The binder covers a largely helical surface of a heterokaryon incompatibility domain-containing protein from Dikarya, where nonpolar side chains lie among a few polar and charged ones.

Target sequence: MWLLNTKTLKLEEHVDPAAIKYAILSHTWEEDEVSFRDISDLDLAKRKAGFTKIAKTCRLARSRGIRLAWVDTCCIDKSSSAELSEAINSMFQWYKLSAVCFAYLSDFVIRSPDRSSRVRESFFEIADEDAFKRCKWFTRGWTLQELIAPKIVEFYDSSWGLVGTKSQLPEILESITRIPLQVLLNSSKLQSTIVAVKMSWAAQRQTKRIEDRAYSLLGIFDINMPLIYGEGAKAFRRLQEEIVKETNDLSLHGIGSPYLTTPVNNVTSI

The starting design is a 68-residue minibinder: MLSPREQARRAFVDIFAAAAEEIAENDGELSEYSRFILSTGLLLAEKIGGFPESLEETARELREYLNR

Folding the sequences together gives this model.
Amino acid sequence: MWLLNTKTLKLEEHVDPAAIKYAILSHTWEEDEVSFRDISDLDLAKRKAGFTKIAKTCRLARSRGIRLAWVDTCCIDKSSSAELSEAINSMFQWYKLSAVCFAYLSDFVIRSPDRSSRVRESFFEIADEDAFKRCKWFTRGWTLQELIAPKIVEFYDSSWGLVGTKSQLPEILESITRIPLQVLLNSSKLQSTIVAVKMSWAAQRQTKRIEDRAYSLLGIFDINMPLIYGEGAKAFRRLQEEIVKETNDLSLHGIGSPYLTTPVNNVTSI
Amino acid sequence: MLSPREQARRAFVDIFAAAAEEIAENDGELSEYSRFILSTGLLLAEKIGGFPESLEETARELREYLNR
Repeated sequence: MWLLNTKTLKLEEHVDPAAIKYAILSHTWEEDEVSFRDISDLDLAKRKAGFTKIAKTCRLARSRGIRLAWVDTCCIDKSSSAELSEAINSMFQWYKLSAVCFAYLSDFVIRSPDRSSRVRESFFEIADEDAFKRCKWFTRGWTLQELIAPKIVEFYDSSWGLVGTKSQLPEILESITRIPLQVLLNSSKLQSTIVAVKMSWAAQRQTKRIEDRAYSLLGIFDINMPLIYGEGAKAFRRLQEEIVKETNDLSLHGIGSPYLTTPVNNVTSI
Repeated sequence: MLSPREQARRAFVDIFAAAAEEIAENDGELSEYSRFILSTGLLLAEKIGGFPESLEETARELREYLNR
């Protein structure tokens, strides 16, 4: 696992994420992101628009005494198919093991005149709930894992002002995502969640640049499968087969039940 | 808390509603991701005992859509 040193902005390789303390960024990708290759040359990296997110993430981590940070754009060597496959299969666990997840809402603005990083005195007073609900962050498949897996998620607006935390915003997050409070606050509850319910959360991800991101659901369904980069739509079929297989296993443990007096259709096509 | 059966019923309503909304908003189109979500939901319903009667017509229409 590659991690940024939050003081030097240099990459360090670590073998056991469970043995180290790090912060993790959750964001929507935009133009001019700093890649793994770019971060090795800080003069180049600093000229890219995406550098601000890295610098702010590292500053926030340092303010908490956290020496290391992970950012998917620059901490994954995408030129290595083995490292990319490992990152995709490990991403839920890397978010789960983080000390804190910073969720950056690039399209959200706190309407308070005081836009400092502190939370307004009315706890979680989001002046425009409709604007919060429409953030692109909630529409991406990857952010499903990035919301559920970490124990601590802090939401930041476009100006890096603190909006609130996952534990402080449970009702609005449940309203947006349909994820029950019990799951939001304790990711171990995923193992007892009905597969159809997990699928319904994925369905709430309405705007998707996702053909390359079919793997974003692996951690939600606790699936590990070989990644064949460039397989396109075949990734979805392989993932579907694993999800359906796991439903059979859960049905054997007594979670399946009939919902109709007559089966709708016994012959199913993809 | 809701029973497992009722939780599954609500989940299928949400899956079908999301697909129908995207089709209506995107000029009859579903993305590859949304096709995956919908087709998986239809398969899961079969494996866990089918749909409530109130969803049978909608499920039939959406399955026909996927087969176009």

Its first helix lies across target Ala196 to Ala203, while its second runs past target Met199, Phe236, Gln240 and Val244. All structures and outcomes here are predictions, with no measured affinities behind them.

## Candidate 1: Q7E, S39V, P52V

With Q7E, S39V and P52V, the design is inferior by the score. Binder Ser39 hydrogen-bonds to target Gln240; valine, lacking a hydroxyl, meets target Ile270 instead. Glu7 gives up glutamine's contact with target Ile194, and position 52 stays off the interface. The lost bond may matter, but the edits are not separated.

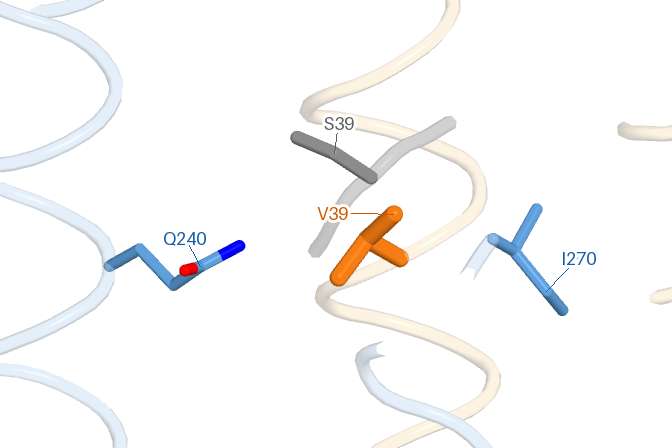
S39V near target Gln240 and Ile270, with the old side chain gray, the new one orange and target residues blue. Only one of the repeated predictions is pictured each time, with dashes for its possible hydrogen bonds; the text goes by what most predictions agree on, which may be fewer bonds.

## Candidate 2: R5K

R5K leaves the score essentially level. Binder Arg5 only grazes target Ser257 and Tyr259, and lysine keeps the charge without any lasting contact, so there is probably little to lose. The starting design stays.

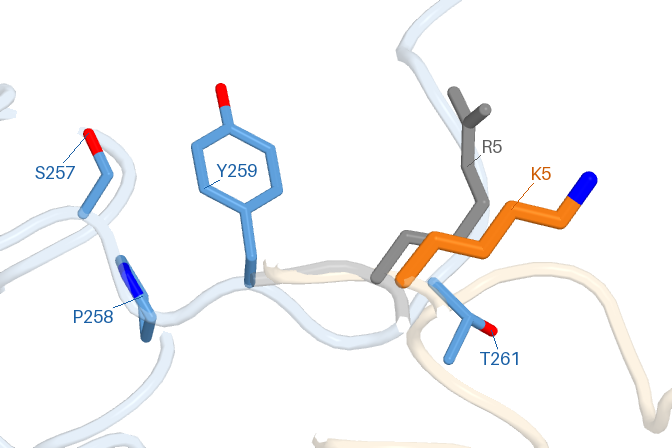
R5K with target Ser257, Pro258, Tyr259 and Thr261.

## Candidate 3: A11G, F36M, I37R

A11G, F36M and I37R give an inferior candidate that docks differently. Binder Phe36 originally nestles among target Met199, Leu217, Phe236, Leu239, Gln240 and Ile243; methionine keeps only Met199 of these. Arg37 moves from isoleucine's site to target Ala196, and Gly11 loses alanine's contacts with target Ala196 and Val197. Any of these changes could disturb the nonpolar fit.

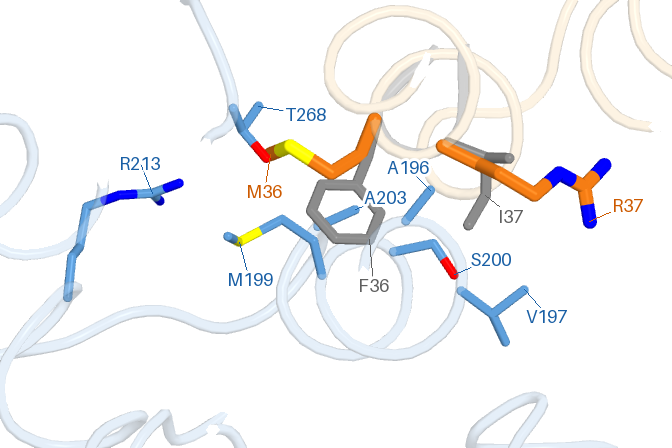
F36M and I37R near target Ala196, Met199, Ser200 and Ala203, with the old binder laid onto the new pose.

## Candidate 4: E46I

By the score, E46I is inferior. Binder Glu46 rests against target Asn265, whereas isoleucine finds no partner. The binder shifts, and its Leu43 leaves target Gln240 and Val244. A polar side chain may better suit this asparagine neighbor.

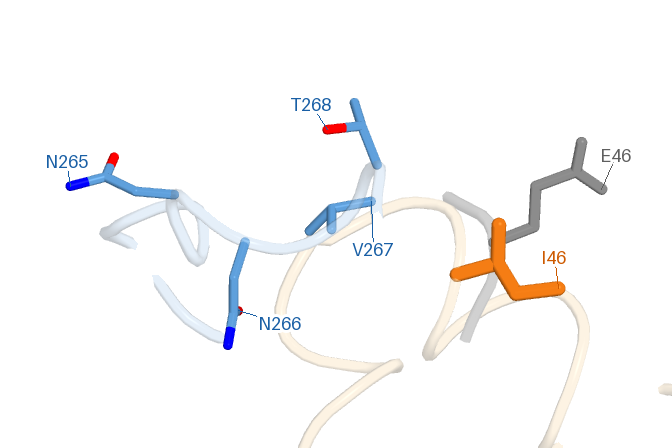
E46I beside target Asn265, Asn266, Val267 and Thr268.

## Candidate 5: R5L, F12Y, I37V

Combining R5L, F12Y and I37V makes no real difference. Binder Leu5 settles against target Tyr259, and Tyr12 keeps phenylalanine's contact with target Ala196. Val37, though smaller than isoleucine, still reaches target Met199, Ala202 and Ala203. These edits are not kept.

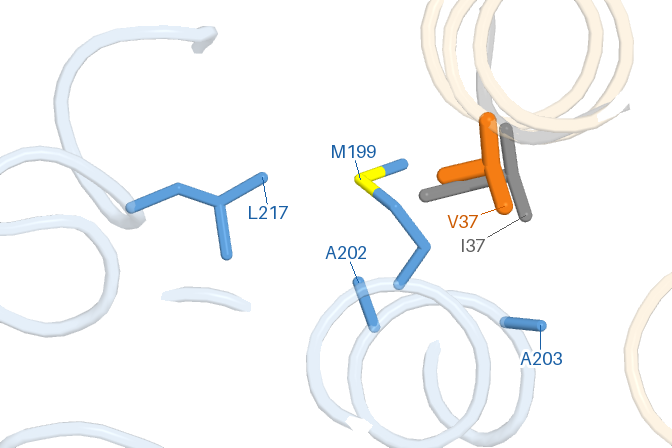
I37V with target Met199, Ala202, Ala203 and Leu217.

## Candidate 6: R5Y, D14P, I15F

R5Y, D14P and I15F prove far inferior, with no reliable placement on the target. Proline cannot form binder Asp14's salt bridge to target Arg178, and it tends to break helices. Phenylalanine may also crowd target Met199 and Ser200, where Ile15 fits. Position 5 is peripheral and seems a less likely cause.

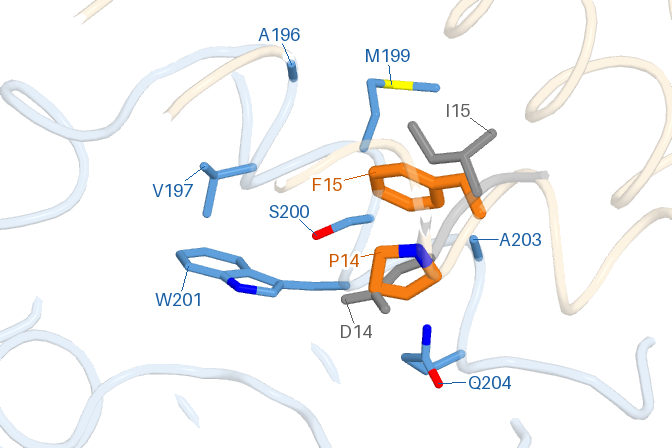
I15F and D14P near target Ala196, Met199 and Ser200, with the variant laid onto the earlier pose.

## Candidate 7: S31Y

S31Y alone is far inferior by the score, and the docking becomes uncertain. Binder Ser31 has no stable target contact, so lost contacts cannot explain this. It sits in the loop just before the second helix, where serine may cap the helix or tyrosine may be too bulky.

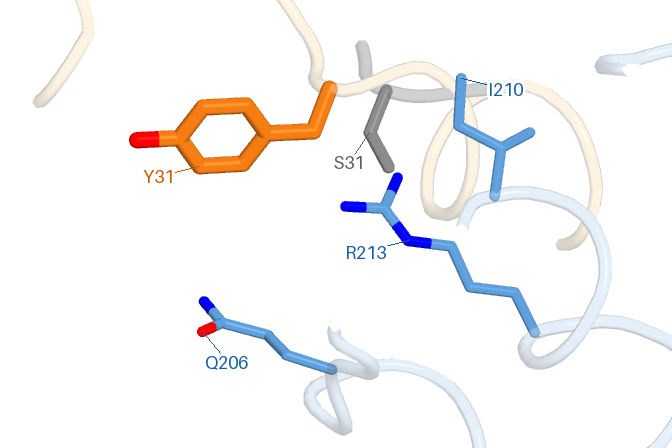
S31Y near target Gln206, Ile210 and Arg213.

## Candidate 8: Y33I

The Y33I candidate is inferior. Binder Tyr33 touches target Ala202 and Phe236 and hydrogen-bonds to the Ala202 backbone. Isoleucine keeps Phe236 and meets target Arg213, but loses Ala202. Its branched, nonpolar side chain may fit this partly polar spot poorly.

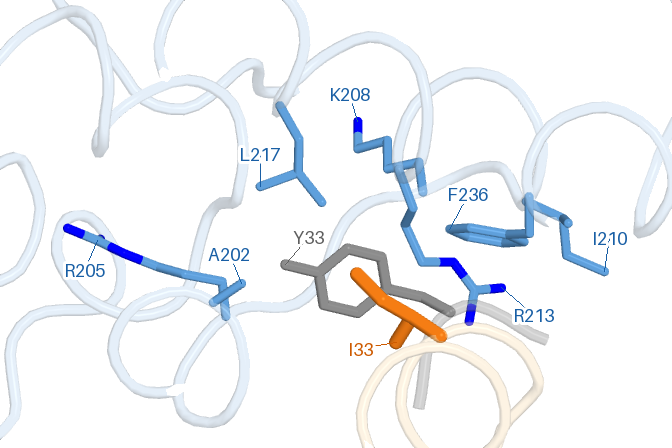
Y33I with target Ala202, Arg213 and Phe236.

## Candidate 9: F12L, F51I, E53N

The score hardly moves with F12L, F51I and E53N. Leu12 drops binder Phe12's contact with target Ala196, which binder Leu44 picks up, perhaps compensating. Positions 51 and 53 have no persistent target contact before or after. The starting design remains the best design so far.

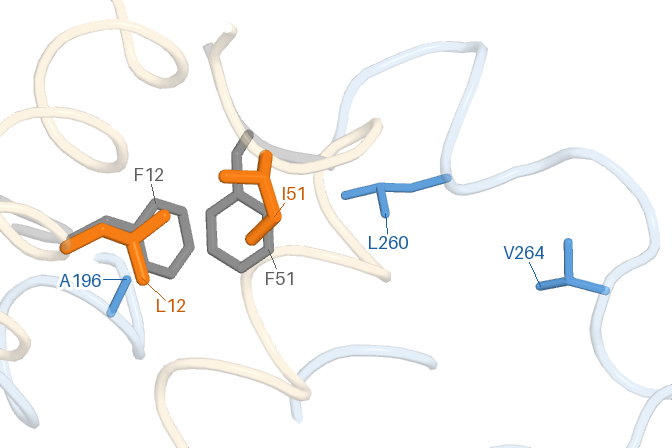
F12L and F51I with target Ala196, Leu260 and Val264.

## Candidate 10: Y33N

Y33N comes out about even and is not adopted. Asparagine loses tyrosine's contacts with target Ala202 and Phe236 and lies against target Arg213, while binder Glu32 gains target Ile210. The backbone hydrogen bond is lost here too, so that loss alone cannot explain Y33I. A polar side chain may simply suit Arg213 better than isoleucine does.

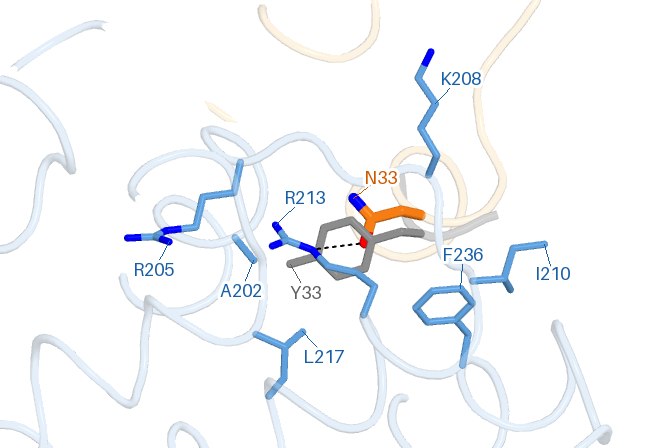
Y33N with target Ala202, Ile210, Arg213 and Phe236.

## Candidate 11: L43P

L43P yields a far inferior candidate with no trustworthy docked structure. Binder Leu43 leans on target Gln240 and Val244 from within the second helix. Proline lacks the backbone hydrogen a helix needs and probably distorts this main contact segment.

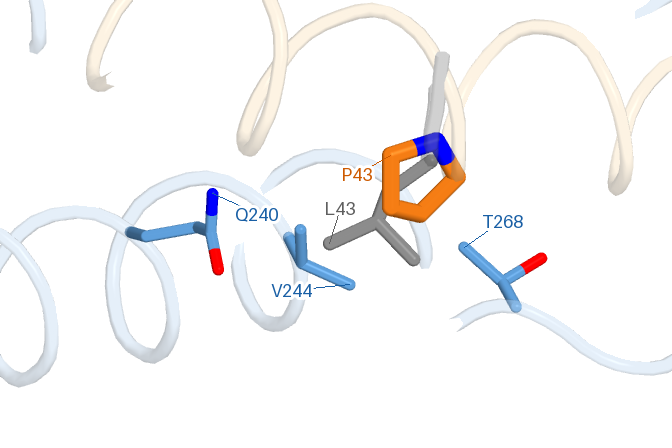
L43P near target Gln240 and Val244, with the variant laid onto the earlier pose.

## Candidate 12: I15E, F36I, L44V

Together, I15E, F36I and L44V are far inferior, leaving the binder's position unresolved. Glu15 introduces charge where isoleucine meets target Met199 and Ser200. Isoleucine offers less bulk for binder Phe36's pocket, and valine has less reach than Leu44 toward target Val195 and Thr247. Each is a plausible cause.

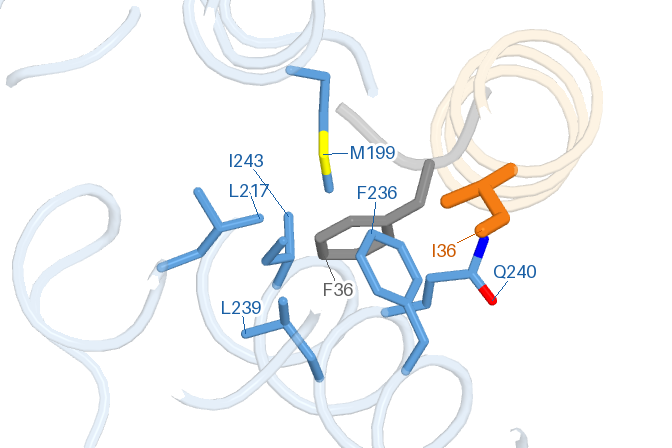
F36I among target Met199, Leu217, Phe236, Leu239, Gln240 and Ile243.

## Candidate 13: I48S

I48S is superior by the score and becomes the best design so far. Binder Ile48, late in the second helix, contacts target Tyr259; serine only brushes target Leu260 and Thr261. The contacts do not explain the gain, though a small polar residue may let the binder settle more comfortably as it shifts.

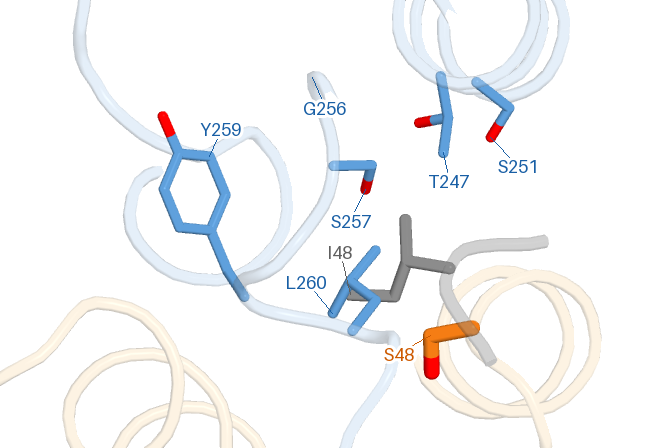
I48S with target Thr247, Tyr259 and Leu260.

## Candidate 14: G41A, L43E, P52D

Adding G41A, L43E and P52D leaves the design on a par with the I48S design, which stays. Glu43 keeps leucine's contact with target Val244 and hydrogen-bonds to target Gln240, while positions 41 and 52 remain off the interface. Possibly offsetting the new bond, binder Thr40 and Lys47 lose theirs to target Gln240 and Asn248.

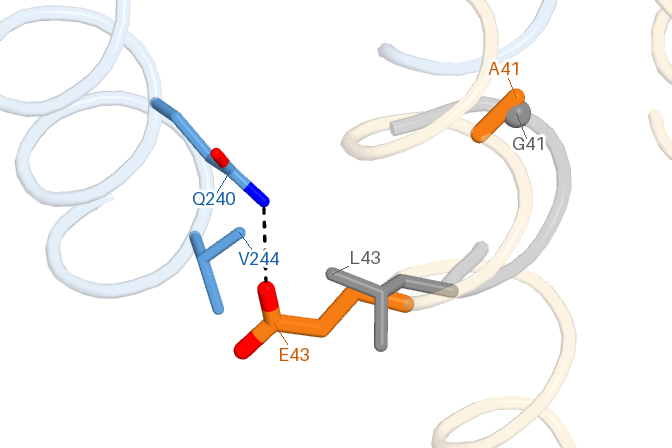
L43E and G41A with target Gln240 and Val244.

## Candidate 15: A18K, L43E, A45F

A18K, L43E and A45F produce a superior candidate, and all are carried forward with I48S. Position 18 still only skims target Ala203, position 43 still touches target Val244, and position 45 has no regular partner. The binder shifts, bringing its Ala8 and Phe51 against target Ile255, although its Lys47 loses the bond to target Asn248. The added nonpolar contact may help, but no single edit can be credited.

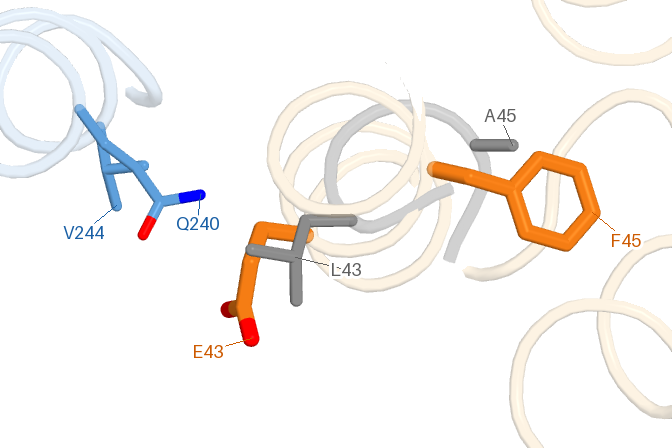
L43E and A45F with target Gln240 and Val244.

## Candidate 16: I37V

On this background, I37V is far inferior by the score. Binder Ile37 covers target Ala202 and Ala203, while the shorter valine loses both and meets target Met199. Valine retains those alanines in candidate 5, so its effect probably depends on the pose and accompanying edits.

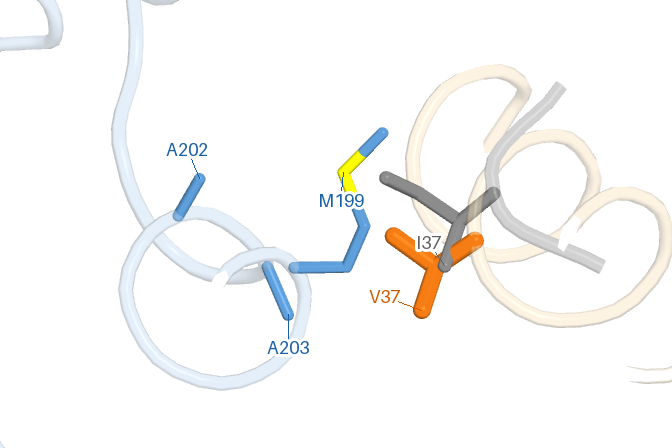
I37V beside target Met199, Ala202 and Ala203.

## What this target wants

The best design overall is candidate 15, carrying A18K, L43E, A45F and I48S. It is far superior to the start by the score, with a confidently predicted interface.

Final sequence: MLSPREQARRAFVDIFAKAAEEIAENDGELSEYSRFILSTGLELFEKSGGFPESLEETARELREYLNR

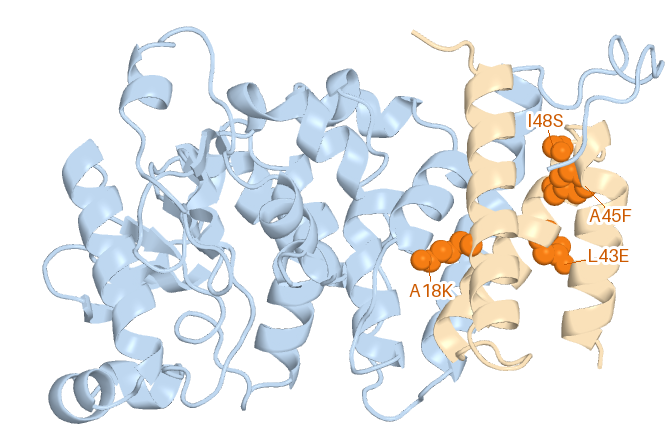
The final complex, with the target pale blue, the binder pale orange and side chains that differ from the start as orange spheres.

The predictions favor a nonpolar center on two intact helices. Binder Ala11 and Ile15 cover target Ala196 to Ser200, Phe36 lies against target Phe236 and Leu239, Ile37 covers target Ala202 and Ala203, and Leu44 reaches target Val195 and Met199. Of these, only Ile37 is tested alone.

Around that center, the favored design pairs binder Asp14 with target Arg178, and the hydroxyls of binder Ser39 and Thr40 with target Gln240. On the binder, position 33 takes tyrosine or asparagine, position 43 accepts leucine or glutamate, position 46 prefers glutamate to isoleucine, and position 48 prefers serine to isoleucine. The predictions argue against proline in the contact helices, tyrosine at 31, isoleucine at 33 and, in the final design, a shorter side chain at 37.